Student: The target is the Cryptosporidium enhancer of rudimentary homolog: MAQNQGLHTLLLIQYSNNISTRSYMDYDSVSQAVDGVCQIYEQSIKCAFSNLKEVTYSIEDLVKYINSLYDICMLTRDGTNRRYIPHDRKWIIDQIYLKMKRRAAN

The starting nanobody, numbered sequentially along its chain, is: QLQLVETGGGLVKPGGSLRLSCVVSGFTLIEYGMAWVRQAPGKELEWVSSIQAFFGKTYYEDSVKGRFTISTDNAKNTLYLQMSSLKPEDTAVYYCARYIGHLREYAYWGQGTQVTVSS

In silico complex, binder last:
């Protein structure tokens, strides 16, 4: 089982400059929210190439996708209180690289 | 600098098993999509299986699904293909390859390892 922070995490995305493209998702941890970002990217690939049986990408491709979004942030809950701490796009990308580094070392 | 080295091929009877290995150097395999592809004599390259190791997602060509298993040992930077219930139709040179992107376009290849399934 992958180690995670165990913090309830909201993922907020605006796909384009149109405010109607805002959405949010919630996750039980930062690690699961990172997985969620990857799943969103995977879905965008499936939509663009409807005949693919496999969906492959590099981490660099994922980062390019994240940087193409109009806006993205995560809000992590402090475990015992009701406050959420905001994290920007750079922090999210750092979490992806940290997850990759942990898996590569093992 | 970049090197992919396949091993584990051989001659096996129908119904047998083999485990192919691909030792990767010069890049970290978890960063990229990786594939096994094969080429039978006189035929075009055929995609067999792919893995996106970051999340452990795996994909298989229909004729090998249930018989072959792709996996990695990330600490050893090594890709595997466990083949079981082998058939004469699986006879081919097997290559490991690194994806360029989302389509079946590959940047780097190993030299390949021969798998022969024959009674």
């Amino acid at each position: 089982m992958a180690q995670n922070q165990g913090l309830h995490t909201l993922l907020l995305i605006q796909y384009s400059n149109n405010i109607s493209t805002r959405s949010y998702m919630d996750y039980d941890s930062v690690s699961q929210a990172v997985d969620g970002v990857c799943q969103i990217y995977e879905q965008s690939i499936k939509c663009a190439f409807s005949n693919l049986k496999e969906v492959t990408y590099s981490i660099e491709d994922l980062v390019k996708y994240i940087n193409s979004l109009y806006d993205i942030c995560m809000l992590t809950r402090d475990g015992t209180n009701r406050r959420y701490i905001p994290h920007d796009r750079k922090w999210i990308i750092d979490q992806i690289y940290l997850k990759m580094k942990r898996r590569a070392a093992n | 600098q970049l090197q992919l080295v396949e091993t584990g091929g051989g001659l096996v009877k129908p119904g047998g098993s083999l485990r192919l290995s691909c030792v990767v150097s010069g890049f970290t395999l978890i960063e990229y999509g990786m594939a096994w592809v094969r080429q039978a004599p006189g035929k075009e390259l055929e995609w067999v299986s792919s893995i996106q190791a970051f999340f452990g997602k795996t994909y298989y060509e229909d004729s090998v699904k249930g018989r072959f298993t792709i996996s990695t040992d990330n600490a050893k930077n090594t890709l595997y293909l466990q083949m079981s219930s082998l058939k004469p139709e699986d006879t081919a040179v097997y290559y490991c390859a690194r994806y360029i992107g989302h389509l079946r376009e590959y940047a780097y290849w190993g030299q390949g390892t021969q798998v022969t399934v024959s009674s």

Tutor: Every structure and effect we discuss is computed by a predictive model, not measured.

Student: What does the nanobody mutation I100->N do in CDR3?

Tutor: Computed binding goes down. I100 only grazes target D61, and with asparagine the model cannot place the nanobody reliably. So marginal a contact does not explain the loss.

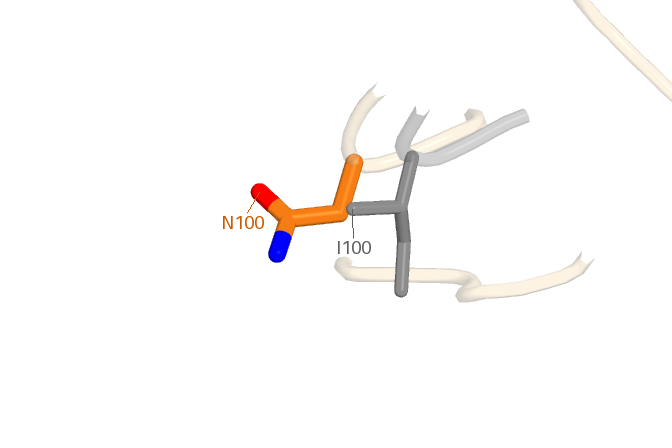
I100->N, with the old side chain gray and the new one orange; target residues, otherwise blue, are too distant to appear. Here and below, any dashes link polar atoms that lie close in one sampled model; the description keeps to bonds found in a majority of the models.

Student: And F54->D, in CDR2?

Tutor: That variant is predicted to bind far more weakly. F54 nestles against target I59, I96, K99 and M100, while its backbone hydrogen-bonds to target R103. Aspartate yields no dependable pose, probably because a small charged group suits this largely hydrophobic patch poorly.

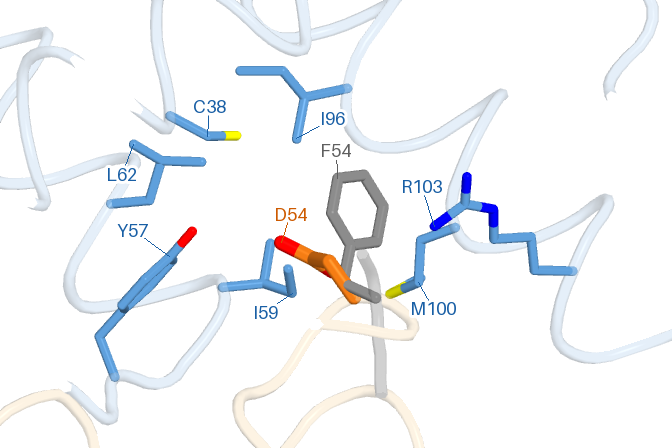
F54->D overlaid on the earlier pose, among target residues including I59, I96, M100 and R103.

Student: How about I100->E?

Tutor: Predicted affinity increases, making this the running best. The glancing contact with target D61 goes, and glutamate finds no steady partner, although binder Y99 now leans on target E54. Any benefit seems indirect, and the contacts leave its cause open.

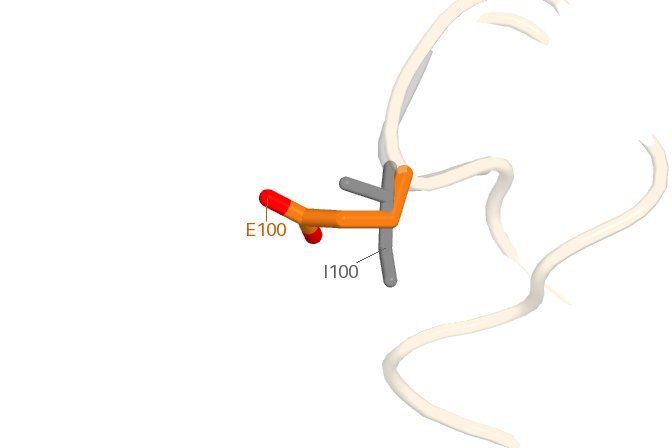
I100->E, with no target residue near enough to show.

Student: With E100 kept, what does I30->T do in CDR1?

Tutor: Computed binding drops sharply. I30 rests against target R103 and A104, on a helix, and the threonine variant has no trustworthy placement. A smaller, more polar side chain presumably covers that surface less well.

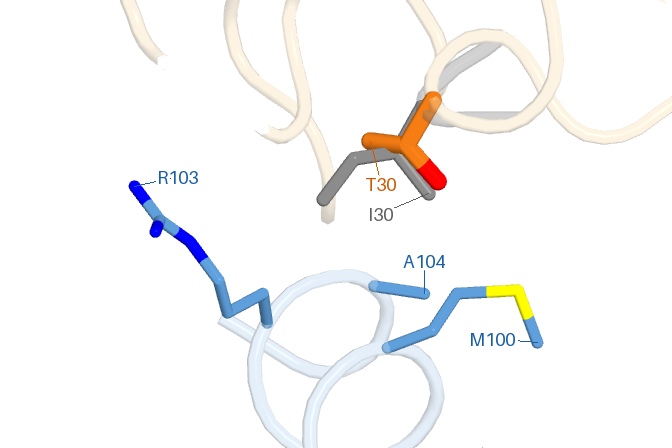
I30->T superimposed on the earlier pose, beside target M100, R103 and A104.

Student: What about Y99->I in CDR3?

Tutor: It is predicted to bind much more weakly. Y99 hydrogen-bonds to target E54 and lies against both that residue and target T56. Isoleucine has neither the reach nor a polar tip, which may be why the pose becomes uncertain.

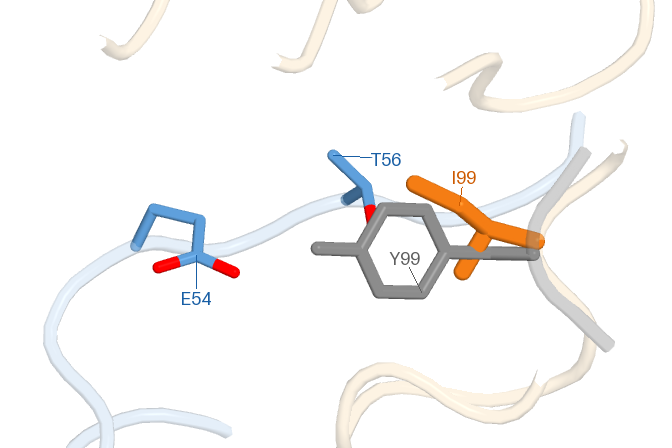
Y99->I beside target E54 and T56.

Student: And E31->D in CDR1?

Tutor: Predicted affinity decreases greatly, and no reliable complex emerges. E31 forms a backbone-to-backbone hydrogen bond with target I59 and touches target I59 and M100. Since aspartate keeps the charge, the likelier problem is its shorter side chain or different backbone preferences.

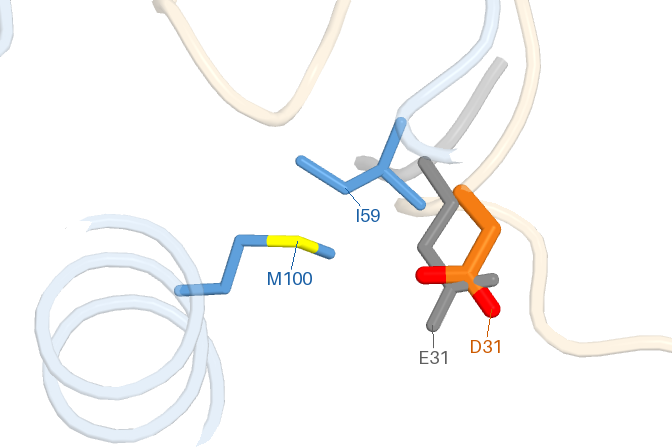
E31->D next to target I59 and M100.

Student: How does Q52->L fare in CDR2?

Tutor: Computed binding goes down steeply. Q52 hydrogen-bonds to the backbone of target Y57, whereas the leucine variant cannot be positioned with confidence. Leucine is similar in size but nonpolar, so it plausibly leaves that backbone group without a partner.

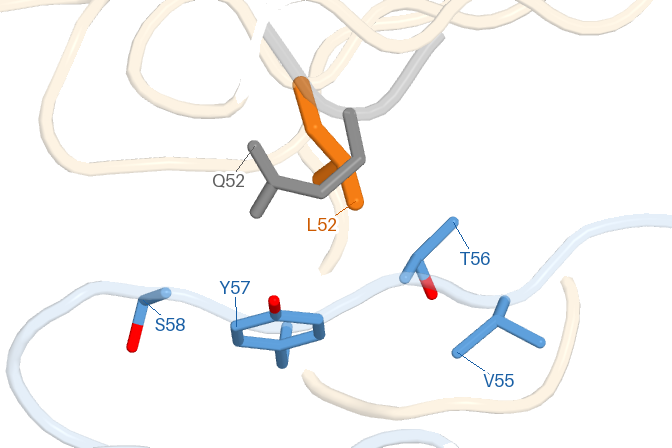
Q52->L along target V55, T56, Y57 and S58.

Student: What happens with Y99->R?

Tutor: The variant is predicted to bind more weakly. Arginine replaces tyrosine's contacts with a salt bridge to target E54 and a hydrogen bond to target T56. Among other shifts, however, binder H102 loses its hold on target Y57 and the T56 backbone, and binder W47 leaves target K53. Those losses may outweigh the new charge pair.

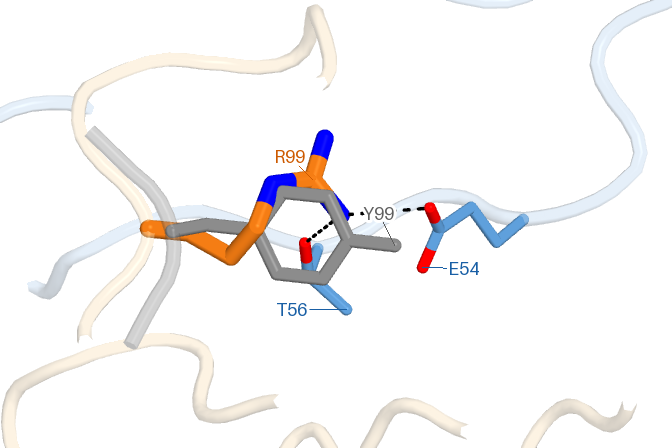
Y99->R with target E54 and T56.

Student: And Y99->N?

Tutor: Predicted affinity decreases. Asparagine hydrogen-bonds to target T56 but gives up tyrosine's contacts with target E54. Binder E31 also stops packing against target I59, and binder W47 against target K53. Tyrosine's combination of ring and hydroxyl appears hard to replace.

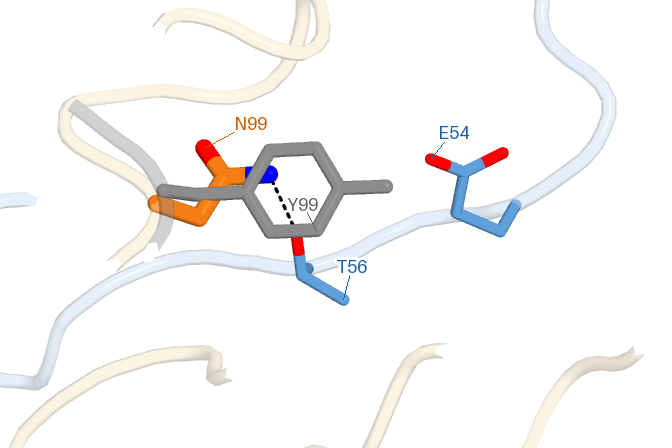
Y99->N near target E54 and T56.

Student: What does R104->L do in CDR3?

Tutor: It sends computed binding far down. R104 lies against target E54 and forms a salt bridge with it. Leucine cannot pair with that charge, a likely reason the model no longer finds a convincing pose.

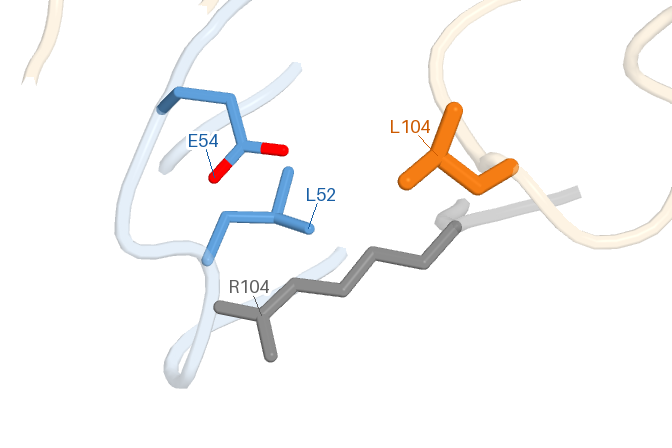
R104->L beside target L52 and E54.

Student: How about E31->I?

Tutor: Predicted affinity goes down. Isoleucine preserves the backbone bond to target I59 and the packing against target I59 and M100, and both it and binder Y32 reach target E60. Meanwhile, binder Y99 no longer rests on target E54. The contacts give no clear explanation, and they show that added contacts need not mean tighter predicted binding.

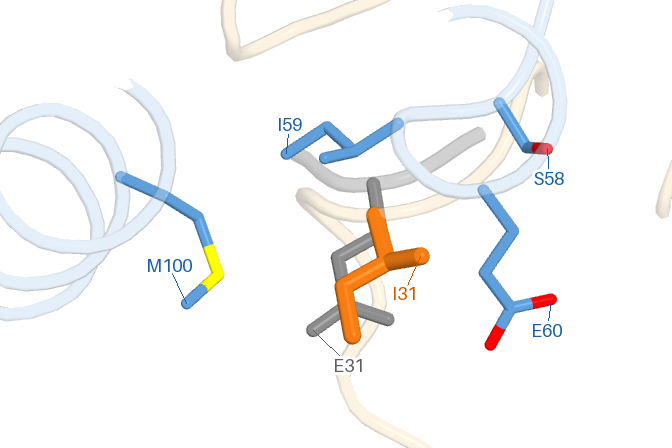
E31->I among target S58, I59, E60 and M100.

Student: What comes of G33->W in CDR1?

Tutor: A large decrease in predicted affinity. G33 just skims target T56 and Y57, and tryptophan leaves the placement unresolved. There is probably no room for a bulky ring so close to this target loop.

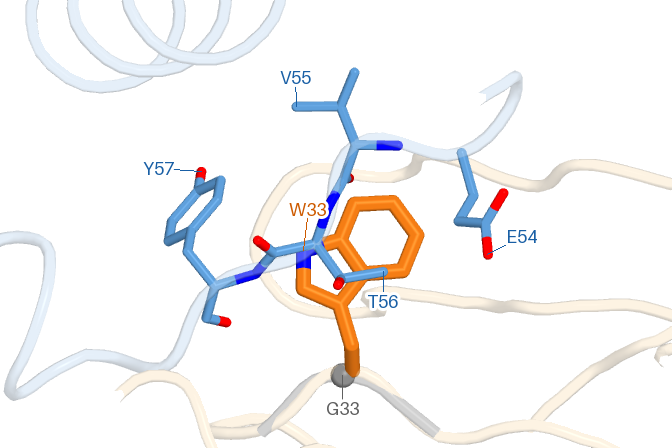
G33->W laid over the earlier pose, with target E54, V55, T56 and Y57.

Student: And H102->M in CDR3?

Tutor: This variant is predicted to bind far more weakly. H102 sits against target I45, F49 and Y57, hydrogen-bonding to target Y41 and the backbone of target T56. Methionine gives no credible pose, suggesting that hydrophobic bulk alone cannot replace a ring that also makes hydrogen bonds.

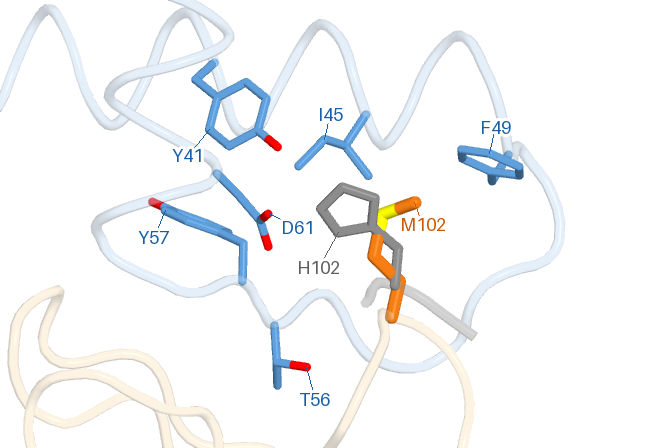
H102->M surrounded by target Y41, I45, F49, T56, Y57 and D61.

Student: What about A53->V in CDR2?

Tutor: Computed binding goes up, and V53 joins E100 in the running best. Like alanine, valine only brushes target R103. Binder R104 gains contact with target L52, while binder F55 leaves target Y57 and binder Y59 loses its bond to the target V55 backbone. Valine may adjust the CDR2 loop, but these contacts do not establish why it helps.

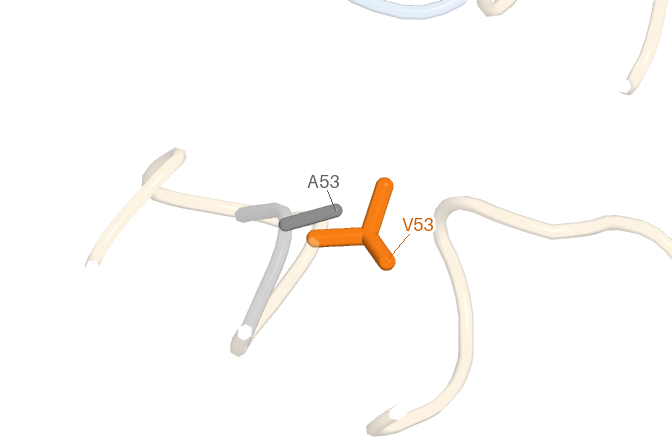
A53->V, with no target residue close enough to draw.

Student: On that background, what does S50->F do?

Tutor: Predicted affinity falls a long way. The small S50 of CDR2 is tucked against target E54, and with phenylalanine the model cannot settle on a complex. The ring likely crowds the glutamate that binder Y99 and R104 also engage.

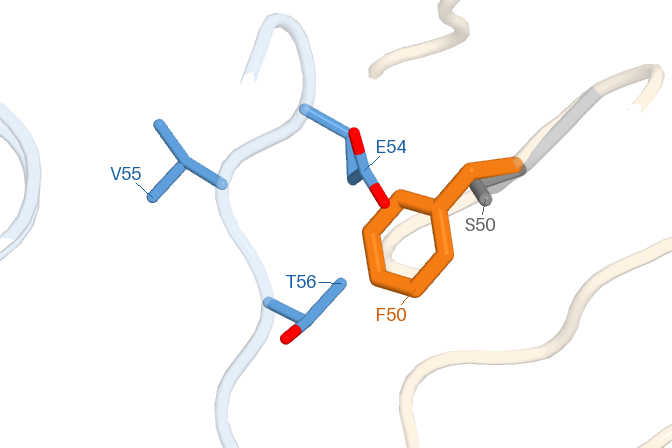
S50->F overlaid on the earlier pose, near target E54, V55 and T56.

Student: And F55->A, also in CDR2?

Tutor: It is predicted to bind more tightly and becomes the running best. F55 presses against target D35 and C38, whereas alanine only lightly meets target E42, Y57 and R103. Binder R104 also loses its contact with target L52. Perhaps the ring fits awkwardly, and removing it lets the rest of the loop sit better.

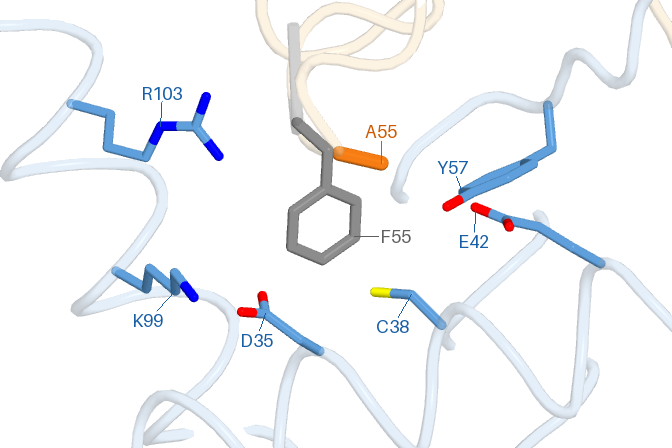
F55->A with target D35, C38, E42, Y57, K99 and R103.

Student: Keeping A55, how does G101->A fare in CDR3?

Tutor: Computed binding goes down substantially. Glycine's backbone hydrogen bond to target T56 gives way to alanine contacting target D61. Binder G33 and Y59 gain bonds to the target backbone, but binder Y99 loses its bond to target E54, as does binder N74 to the target R103 backbone. Even a methyl group seems enough to shift the fit.

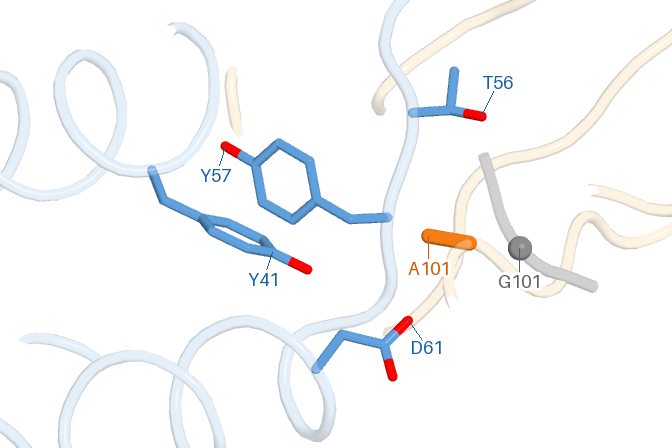
G101->A near target Y41, T56, Y57 and D61.

Student: What does A55->Y do?

Tutor: Predicted affinity decreases sharply. Where alanine hardly meets the target, tyrosine rests on target D35 and C38, just as phenylalanine does. Both rings fare worse than alanine, supporting the idea that aromatic bulk costs more here than its contacts return.

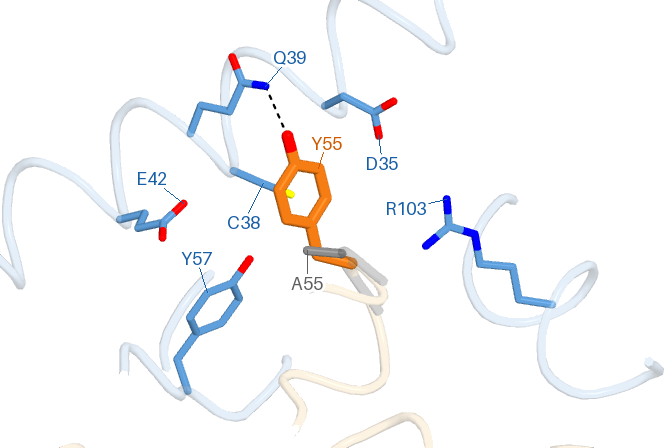
A55->Y among target D35, C38, Q39, E42, Y57 and R103.

Student: And Q52->R?

Tutor: The variant is predicted to bind much more weakly. In the running best, Q52 lies against target Y57 and hydrogen-bonds to its backbone; arginine leaves the pose in doubt. Taken with leucine, this suggests that the site needs both glutamine's moderate size and its polar amide.

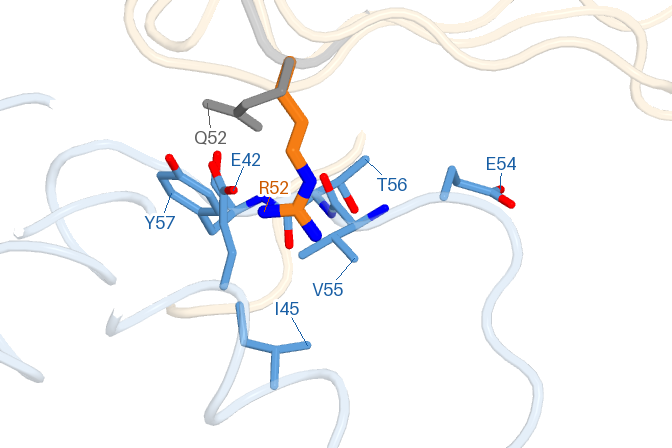
Q52->R superimposed on the earlier pose, with target residues including E42, V55, T56 and Y57.

Student: Which design comes out best overall?

Tutor: The one carrying A53->V/F55->A/I100->E. It is predicted to bind far more tightly than the start, with a confidently modelled interface. Its sequence is: QLQLVETGGGLVKPGGSLRLSCVVSGFTLIEYGMAWVRQAPGKELEWVSSIQVFAGKTYYEDSVKGRFTISTDNAKNTLYLQMSSLKPEDTAVYYCARYEGHLREYAYWGQGTQVTVSS

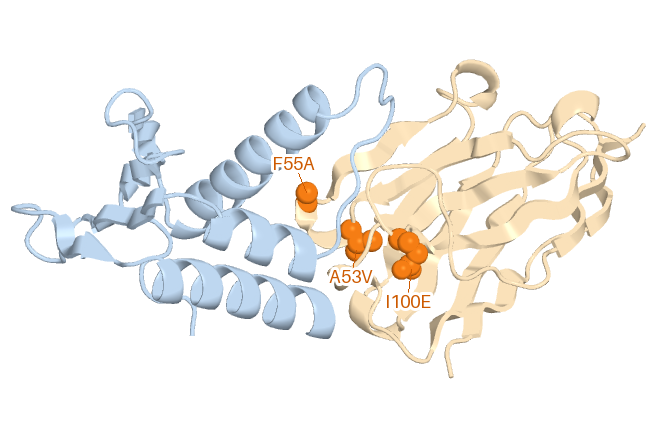
The whole final complex, with the target pale blue, the binder pale orange and side chains that differ from the start as orange spheres.

Student: So what does this target want from a binder?

Tutor: The predictions favor close polar pairing along the target stretch from E54 to I59. Target E54 is best served by tyrosine at binder position 99 and arginine at 104. The target backbone takes hydrogen bonds from the binder's Q52 amide, H102 ring and E31 backbone, with glutamate preferred over aspartate or isoleucine at 31. On the target helices, the predictions favor hydrophobic cover from the binder's aromatic F54 and aliphatic I30. Binder K57 also forms a salt bridge with target E42, though no variant tests it.

Around those anchors, the binder does best with small residues at G33, S50, A55 and G101, and with V53 and E100, which help despite little direct contact. The predictions argue against putting rings at 33, 50 or 55, enlarging G101, making the hydrophobic anchors polar, or trading hydrogen-bonding side chains for purely nonpolar ones.